Interviewer: The target is a rubredoxin-like domain-containing protein from Candidatus Lokiarchaeota, possibly just one domain of it: MELTSIGIFDPSKEEGGGWDILKRADKDDCCYQKLILKDNKLKGAILFGDNKAMSFVYKKMEQDVTRQELMEILELYLYKCSNCGAEYDETKMEVLFKDLPEEWKCPNCKHSKEGFNKN

The starting design is a 64-residue minibinder: SIKRKIMYKAAQILEEGFKKILDLLEKSDSKKLKIEIEAEEGYKLTFNIKALGKNSFNATVKLN

Computed backbone of the complex, before any changes:
Amino acid sequence: MELTSIGIFDPSKEEGGGWDILKRADKDDCCYQKLILKDNKLKGAILFGDNKAMSFVYKKMEQDVTRQELMEILELYLYKCSNCGAEYDETKMEVLFKDLPEEWKCPNCKHSKEGFNKN
Amino acid sequence: SIKRKIMYKAAQILEEGFKKILDLLEKSDSKKLKIEIEAEEGYKLTFNIKALGKNSFNATVKLN
Repeated sequence: MELTSIGIFDPSKEEGGGWDILKRADKDDCCYQKLILKDNKLKGAILFGDNKAMSFVYKKMEQDVTRQELMEILELYLYKCSNCGAEYDETKMEVLFKDLPEEWKCPNCKHSKEGFNKN
Repeated sequence: SIKRKIMYKAAQILEEGFKKILDLLEKSDSKKLKIEIEAEEGYKLTFNIKALGKNSFNATVKLN
């Protein structure tokens, strides 16, 4: 069992905007993945578990990437409530949408979990 | 599993300790660090850390 980290993980000390953090942490699936993006460049990663992201990171470190590419490699999605349009952005949440309880409801309008669509 | 929980905590240690690890690499004038921590239930975490540059490093963590 192996965990790997590469690059910069704390952009708070770096001046300037354009920093973005994408994180997939799943206690039940034993996954911890964090990617750091600055101005469309991959600047850092923490990767735990068997996943394809390790090869991608080694190839793309300090190179141009898009947020969408990072979401795809981490298998993270944006879900929208069909009733009110509220968003569940997995890159910013501590729980994957699939792992939310069945009785979970939209925090804005209380619509059911089944009423969210993957965007 | 207890092993998975220990490794999840190891990832958090790297994330939260990033600045201290960089400081240790710089002050030791070393390109590499090996850190061993006794974990729960007699397991050991071994961090093998290699400097990549001024503000970055690679780390590989092993649980035995």

Where do they meet?

Designer: The binder's third strand pairs, backbone to backbone, with the target's edge from Leu3 to Gly7. Its first helix lies across target Met1, Leu3, Phe9, Tyr32 and Phe48, near Lys23 and Lys34. The structures here are models, and every effect on binding is a prediction drawn from them. Each step is compared with the reference, the best design so far.

Interviewer: What does Ser56Gln do, in the binder's third strand?

Designer: It is predicted to be neutral. Glutamine keeps serine's contact with target Gly7 and adds a hydrogen bond to target Glu62, while binder Phe18 loses touch with target Asp10. The extra bond brings no evident gain, so the reference stays.

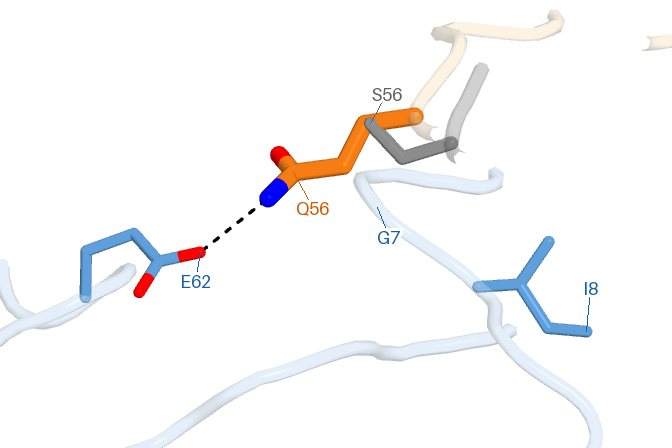
Ser56Gln beside target Gly7, Ile8 and Glu62, with the old side chain gray, the new one orange and target residues blue. Here and below, any dashes link polar atoms that lie close in one sampled model; some don't hold up in repeat predictions, and the text doesn't count them.

Interviewer: And Leu52Lys, in the second strand?

Designer: That is predicted to be tolerated, with no gain, and is not kept. Leucine only grazes target Ile6 and Gly7, and lysine makes no lasting contact, so the position seems peripheral.

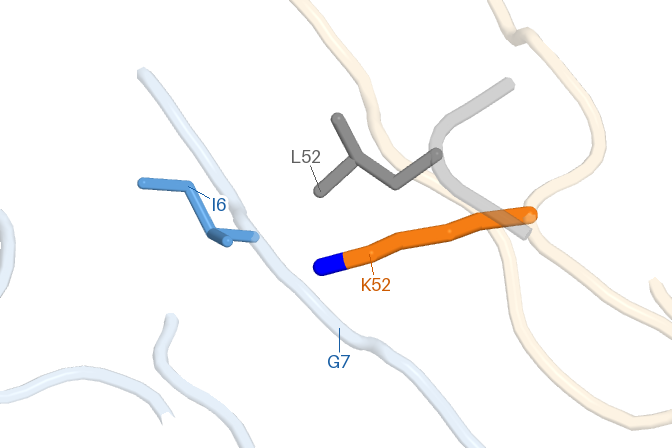
Leu52Lys with target Ile6 and Gly7.

Interviewer: What about Glu15Asp, in the first helix?

Designer: It is expected to enhance affinity greatly, and becomes the reference. Aspartate retains glutamate's salt bridges to target Lys23 and Lys34 and its hydrogen bond to Tyr32, and now also packs against Tyr32 and Ile46. Binder Arg4, Tyr8 and Gln12 gain contacts too, though the strand loses some. Being one carbon shorter, aspartate may let the helix sit closer while keeping the same charge pairing.

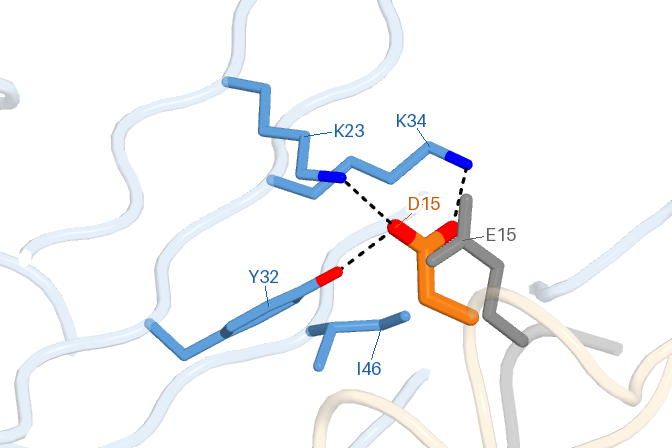
Glu15Asp among target Lys23, Tyr32, Lys34 and Ile46.

Interviewer: How does Met7Ala + Ser56Phe + Ala59Val fare?

Designer: Far worse, with no reliable binding arrangement predicted. In the reference, binder Met7 lies against target Met1, Glu2, Leu3 and Phe48, Ser56 skims the target, and Ala59 pairs with target Ser5. Alanine could leave a hydrophobic gap while the larger residues crowd the strand, but the effects cannot be separated.

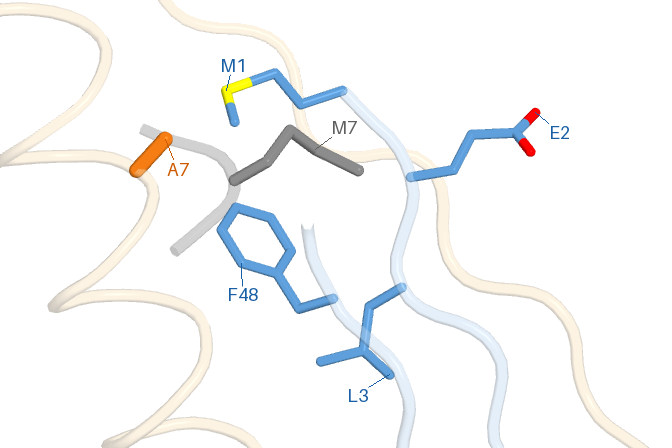
Met7Ala with target Met1, Glu2, Leu3 and Phe48.

Interviewer: And Ser56Asp alone?

Designer: The modelled interface deteriorates. Aspartate rests on target Gly7, which serine only brushes, but binder Phe57 shifts toward target Phe9 and loses its packing and backbone hydrogen bond with Ile8. Binder Leu22 also leaves Phe9. Aspartate is generally poor in strands, which may unsettle the pairing.

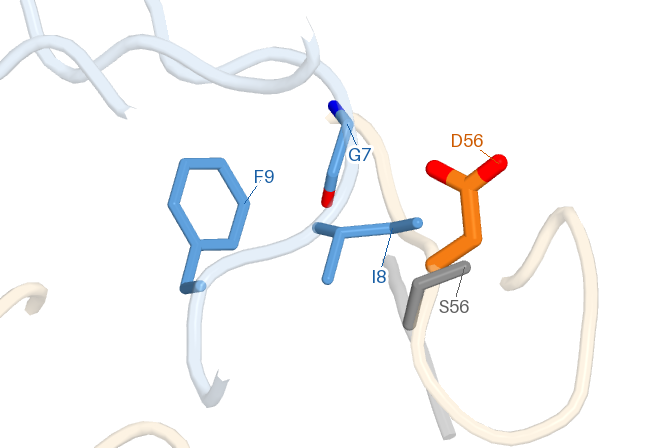
Ser56Asp near target Gly7, Ile8 and Phe9.

Interviewer: What happens with Gln12Leu + Asp29Pro + Phe57Val?

Designer: The set is predicted to be advantageous, and all three enter the reference. Leucine replaces glutamine against target Tyr32, offering the ring a more hydrophobic partner. Position 29, in a binder loop, has no stable target contact either way. Valine, which suits strands, keeps the backbone bond to target Gly7 and trades the contacts with Ile8 for packing on Phe9. Binder Lys19 gains a hydrogen bond to target Ser12, and binder Asp23 a salt bridge to target Lys13. No single swap can take the credit.

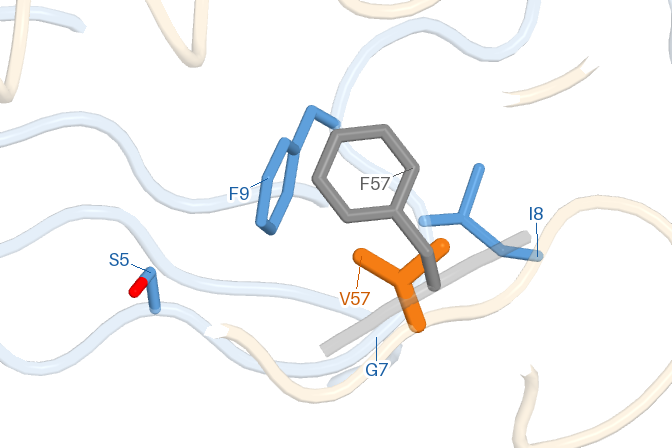
Phe57Val along target Ser5, Gly7, Ile8 and Phe9.

Interviewer: What about Lys3Ile + Arg4Val + Phe18Asn, all in the first helix?

Designer: Together they are expected to reduce affinity sharply. Isoleucine still touches target Met1, but valine lacks arginine's hydrogen bonds to the backbone of target Asp29 and Cys30, and its reach to Phe48. Asparagine gives up target Ile8 and bonds to the backbone of Phe9. Losing the arginine's grip is a plausible cause, though not an isolated one.

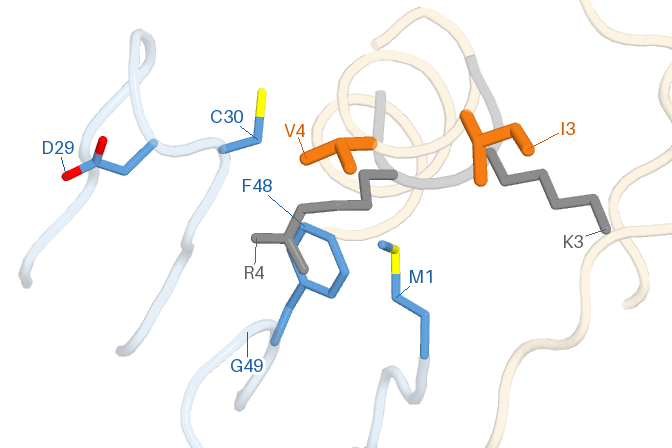
Arg4Val and Lys3Ile with target Met1, Asp29, Cys30 and Phe48.

Interviewer: And Lys3His + Tyr8Leu + Ala59Glu?

Designer: That ranks far worse, and the binder has no dependable placement. Lys3 previously touched target Met1, while Tyr8 spread across target Asp26, Lys27, Cys30, Cys31 and Tyr32. Leucine may cover that patch poorly, and glutamate puts bulk and charge beside target Ser5. Any of the swaps could contribute.

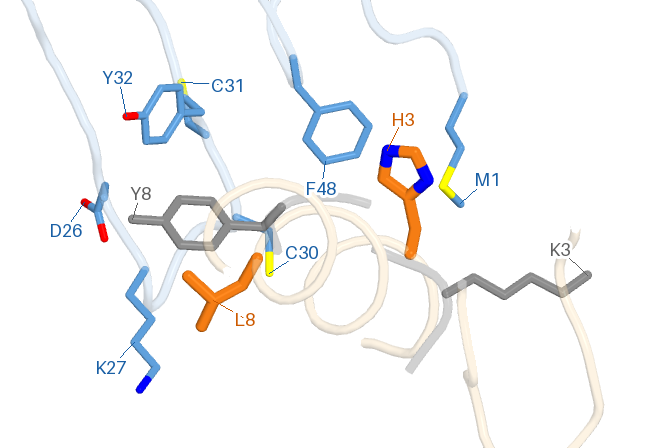
Tyr8Leu and Lys3His, laid onto the earlier design's pose, near target Met1, Lys27, Cys30 and Tyr32.

Interviewer: What does Asn55Ser do, in the loop before the third strand?

Designer: It is predicted to be deleterious. Both residues hydrogen-bond to target Glu14, but only asparagine also packs against it. Serine is probably too small to supply both.

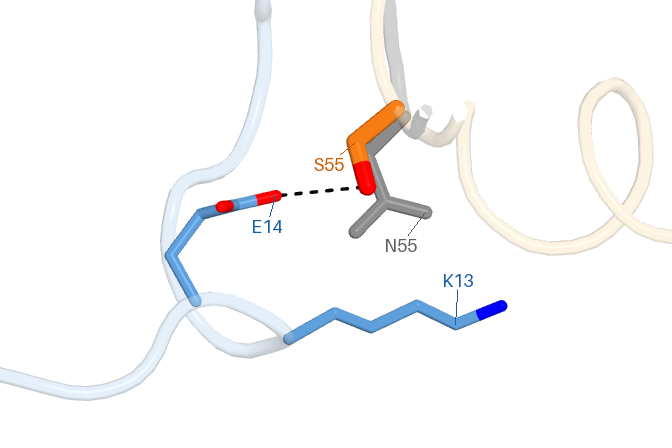
Asn55Ser beside target Lys13 and Glu14.

Interviewer: How about Tyr8Phe + Asp15Lys + Val57Leu?

Designer: The combination is predicted to be severely damaging, leaving no credible complex. The swaps at 8 and 57, which faced target Tyr32 and Phe9 respectively, are chemically mild. Lysine at 15, however, puts a positive charge where aspartate paired with target Lys23 and Lys34. Repulsion is the likeliest explanation, but it remains an inference.

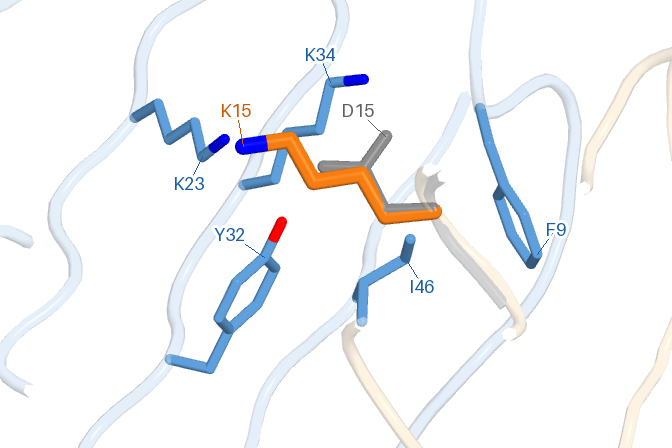
Asp15Lys, laid onto the earlier design's pose, among target Lys23, Tyr32, Lys34 and Ile46.

Interviewer: And Arg4Trp + Tyr8His + Asp15Glu?

Designer: The modelled interface deteriorates greatly. Tryptophan finds target Ala25, Lys27 and the backbone of Cys31, but loses arginine's bonds to Asp29 and Cys30. Histidine retains only Tyr32 from tyrosine's broad patch. Glutamate loses the bridge to target Lys23 and the packing on Tyr32. It also reverses the earlier gain at 15, which probably explains part of the drop.

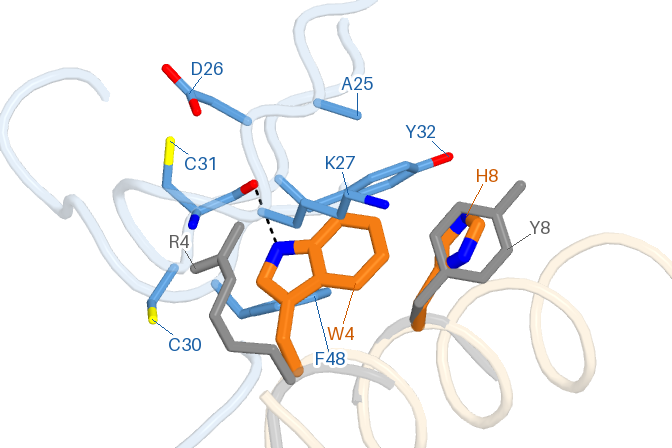
Arg4Trp and Tyr8His, with the old binder laid onto the new pose, near target Ala25, Lys27, Cys30, Cys31 and Tyr32.

Interviewer: What about Leu14Met, in the same helix?

Designer: It ranks far worse. Either side chain touches target Phe9, but binder Lys19, Asp23 and Ala59 lose polar links to target Ser12, Lys13 and Ser5 respectively. Branched leucine may hold the helix in place better than flexible methionine, although the contacts hardly explain so large an effect.

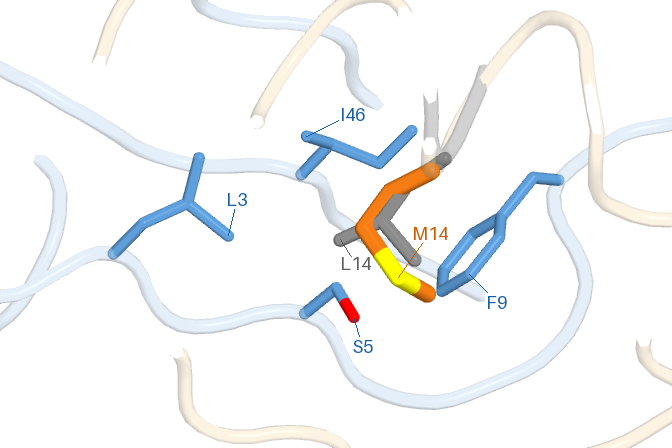
Leu14Met with target Leu3, Ser5, Phe9 and Ile46.

Interviewer: And Ala10Val + Ala11Glu + Lys19Gln?

Designer: These are expected to reduce affinity, and the binder sits differently. Valine reaches target Phe48, whereas alanine only grazed Leu3. Glutamate stays on target Tyr32 and bridges to Lys23 and Lys27. Glutamine loses lysine's salt bridge to target Asp10 and hydrogen bond to Ser12. The new contacts may come at the price of displacing the helix.

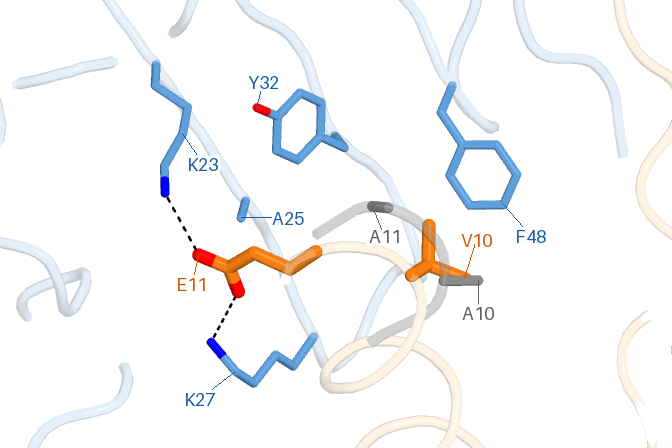
Ala11Glu and Ala10Val, with the old binder laid onto the new pose, near target Lys23, Lys27, Tyr32 and Phe48.

Interviewer: What comes of Phe18Trp + Lys19Tyr + Ala59Val?

Designer: They rank worse. Tryptophan extends phenylalanine's coverage to target Gly7, and valine adds contacts with target Thr4 and Phe9. Tyrosine bonds to the backbone of target Asp10 and Lys13, but cannot make lysine's salt bridge. Binder Asn55 also loses its bond to target Glu14. The added bulk apparently fails to repay those polar losses.

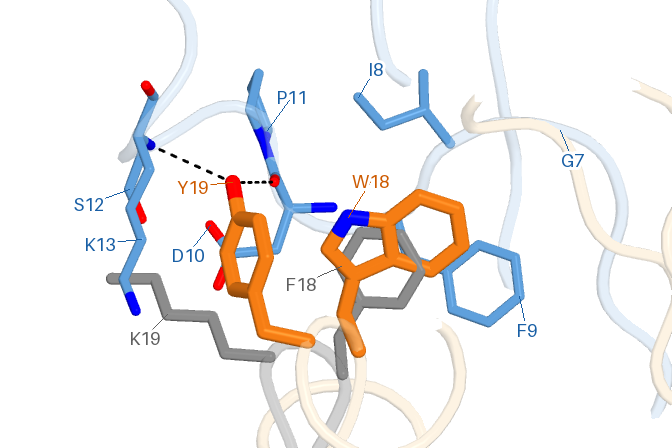
Phe18Trp and Lys19Tyr along the target stretch from Gly7 to Lys13.

Interviewer: And Tyr8Phe + Phe18Gln + Ser56Glu?

Designer: The set is predicted to be neutral, so the reference stands. Phenylalanine covers tyrosine's whole patch and adds target Ala25, suggesting the hydroxyl is dispensable. Glutamine leaves target Ile8 and bonds to the backbone of Phe9, while binder Ile21 and Leu22 move onto that ring. Glutamate still touches target Gly7 but approaches the like-charged Glu62. Gains and losses may be cancelling.

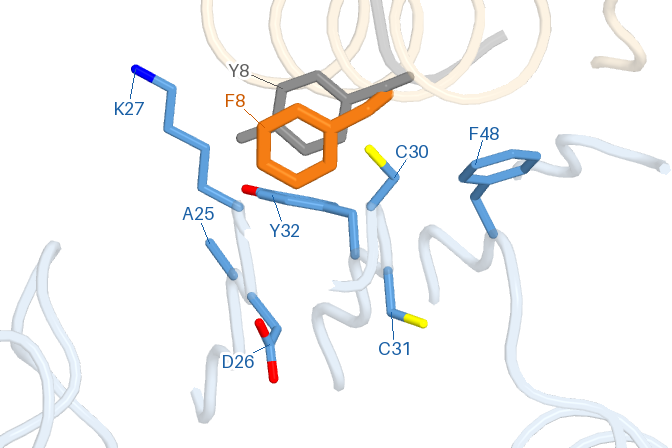
Tyr8Phe against target Ala25, Asp26, Lys27, Cys30, Cys31 and Tyr32.

Interviewer: What does Ala59Ile do by itself?

Designer: It is predicted to be strongly deleterious. Isoleucine keeps the backbone pairing with target Ser5 and packs against it, but alanine's additional hydrogen bond there disappears, as do the binder helix's links to target Ser12 and Lys13. Every design tried with a larger residue at 59 ranks worse, which suggests that space is tight.

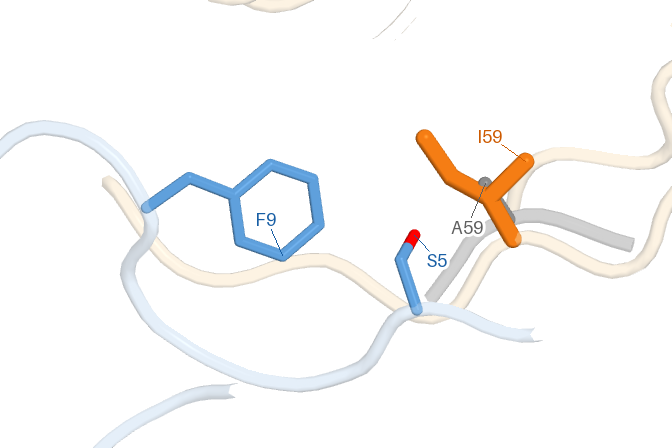
Ala59Ile beside target Ser5 and Phe9.

Interviewer: And Phe18Lys?

Designer: The modelled interface improves, making this the reference. Lysine leaves target Ile8 but lies along Phe9 and Asp10. Binder Ile21 and Leu22 gain contact with Phe9, and binder Leu14 with target Leu3. There are costs: the new charge is near target Lys34, and the bridges from binder Asp15 to target Lys23 and binder Asp23 to target Lys13 are lost. Similar repacking accompanied glutamine at 18 without a net gain, so lysine's charge near Asp10 may also help.

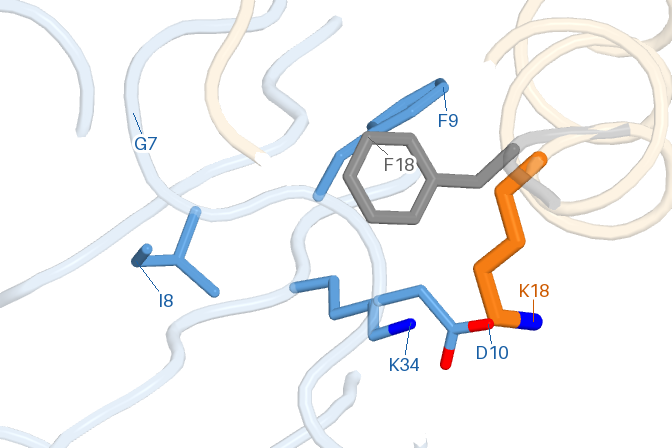
Phe18Lys with target Ile8, Phe9, Asp10 and Lys34.

Interviewer: Which design is best overall?

Designer: The one carrying Gln12Leu + Glu15Asp + Phe18Lys + Asp29Pro + Phe57Val, which ranks far better than the start and has a confidently predicted interface: SIKRKIMYKAALILDEGKKKILDLLEKSPSKKLKIEIEAEEGYKLTFNIKALGKNSVNATVKLN

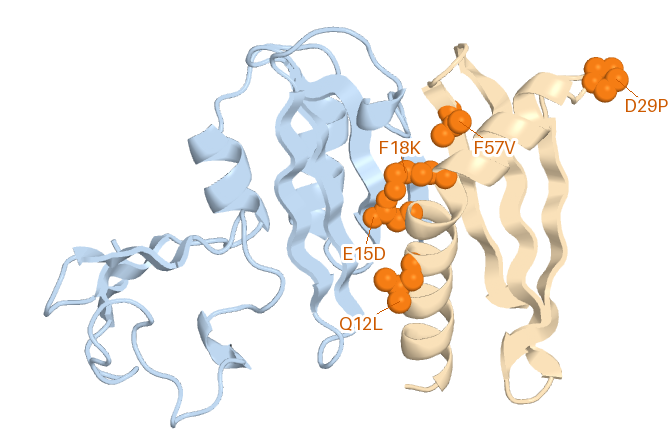
The final complex, with the target pale blue, the binder pale orange and side chains that differ from the start as orange spheres.

Interviewer: So what does this target want from a binder?

Designer: The predictions favor a strand pairing with target Leu3, Ser5 and Gly7 through binder Val61, Ala59 and Val57, with 59 kept small and Asn55 reaching target Glu14. On the helix, the clearest preference is a short acid at 15, facing target Tyr32 and Lys34. Leucine is favored at 14, and lysine over phenylalanine at 18.

With less certainty, because these changed only in groups, they favor Arg4 for the target backbone at Asp29 and Cys30, Met7 for target Leu3 and Phe48, a six-membered aromatic ring at 8, Ala11 and Leu12 against target Tyr32, and Lys19 for target Asp10 and Ser12.

They argue against bulk at 59, a longer or positive side chain at 15, methionine at 14, serine at 55 and aspartate at 56. Extra contacts appear to help only when the helix and strand both stay well seated.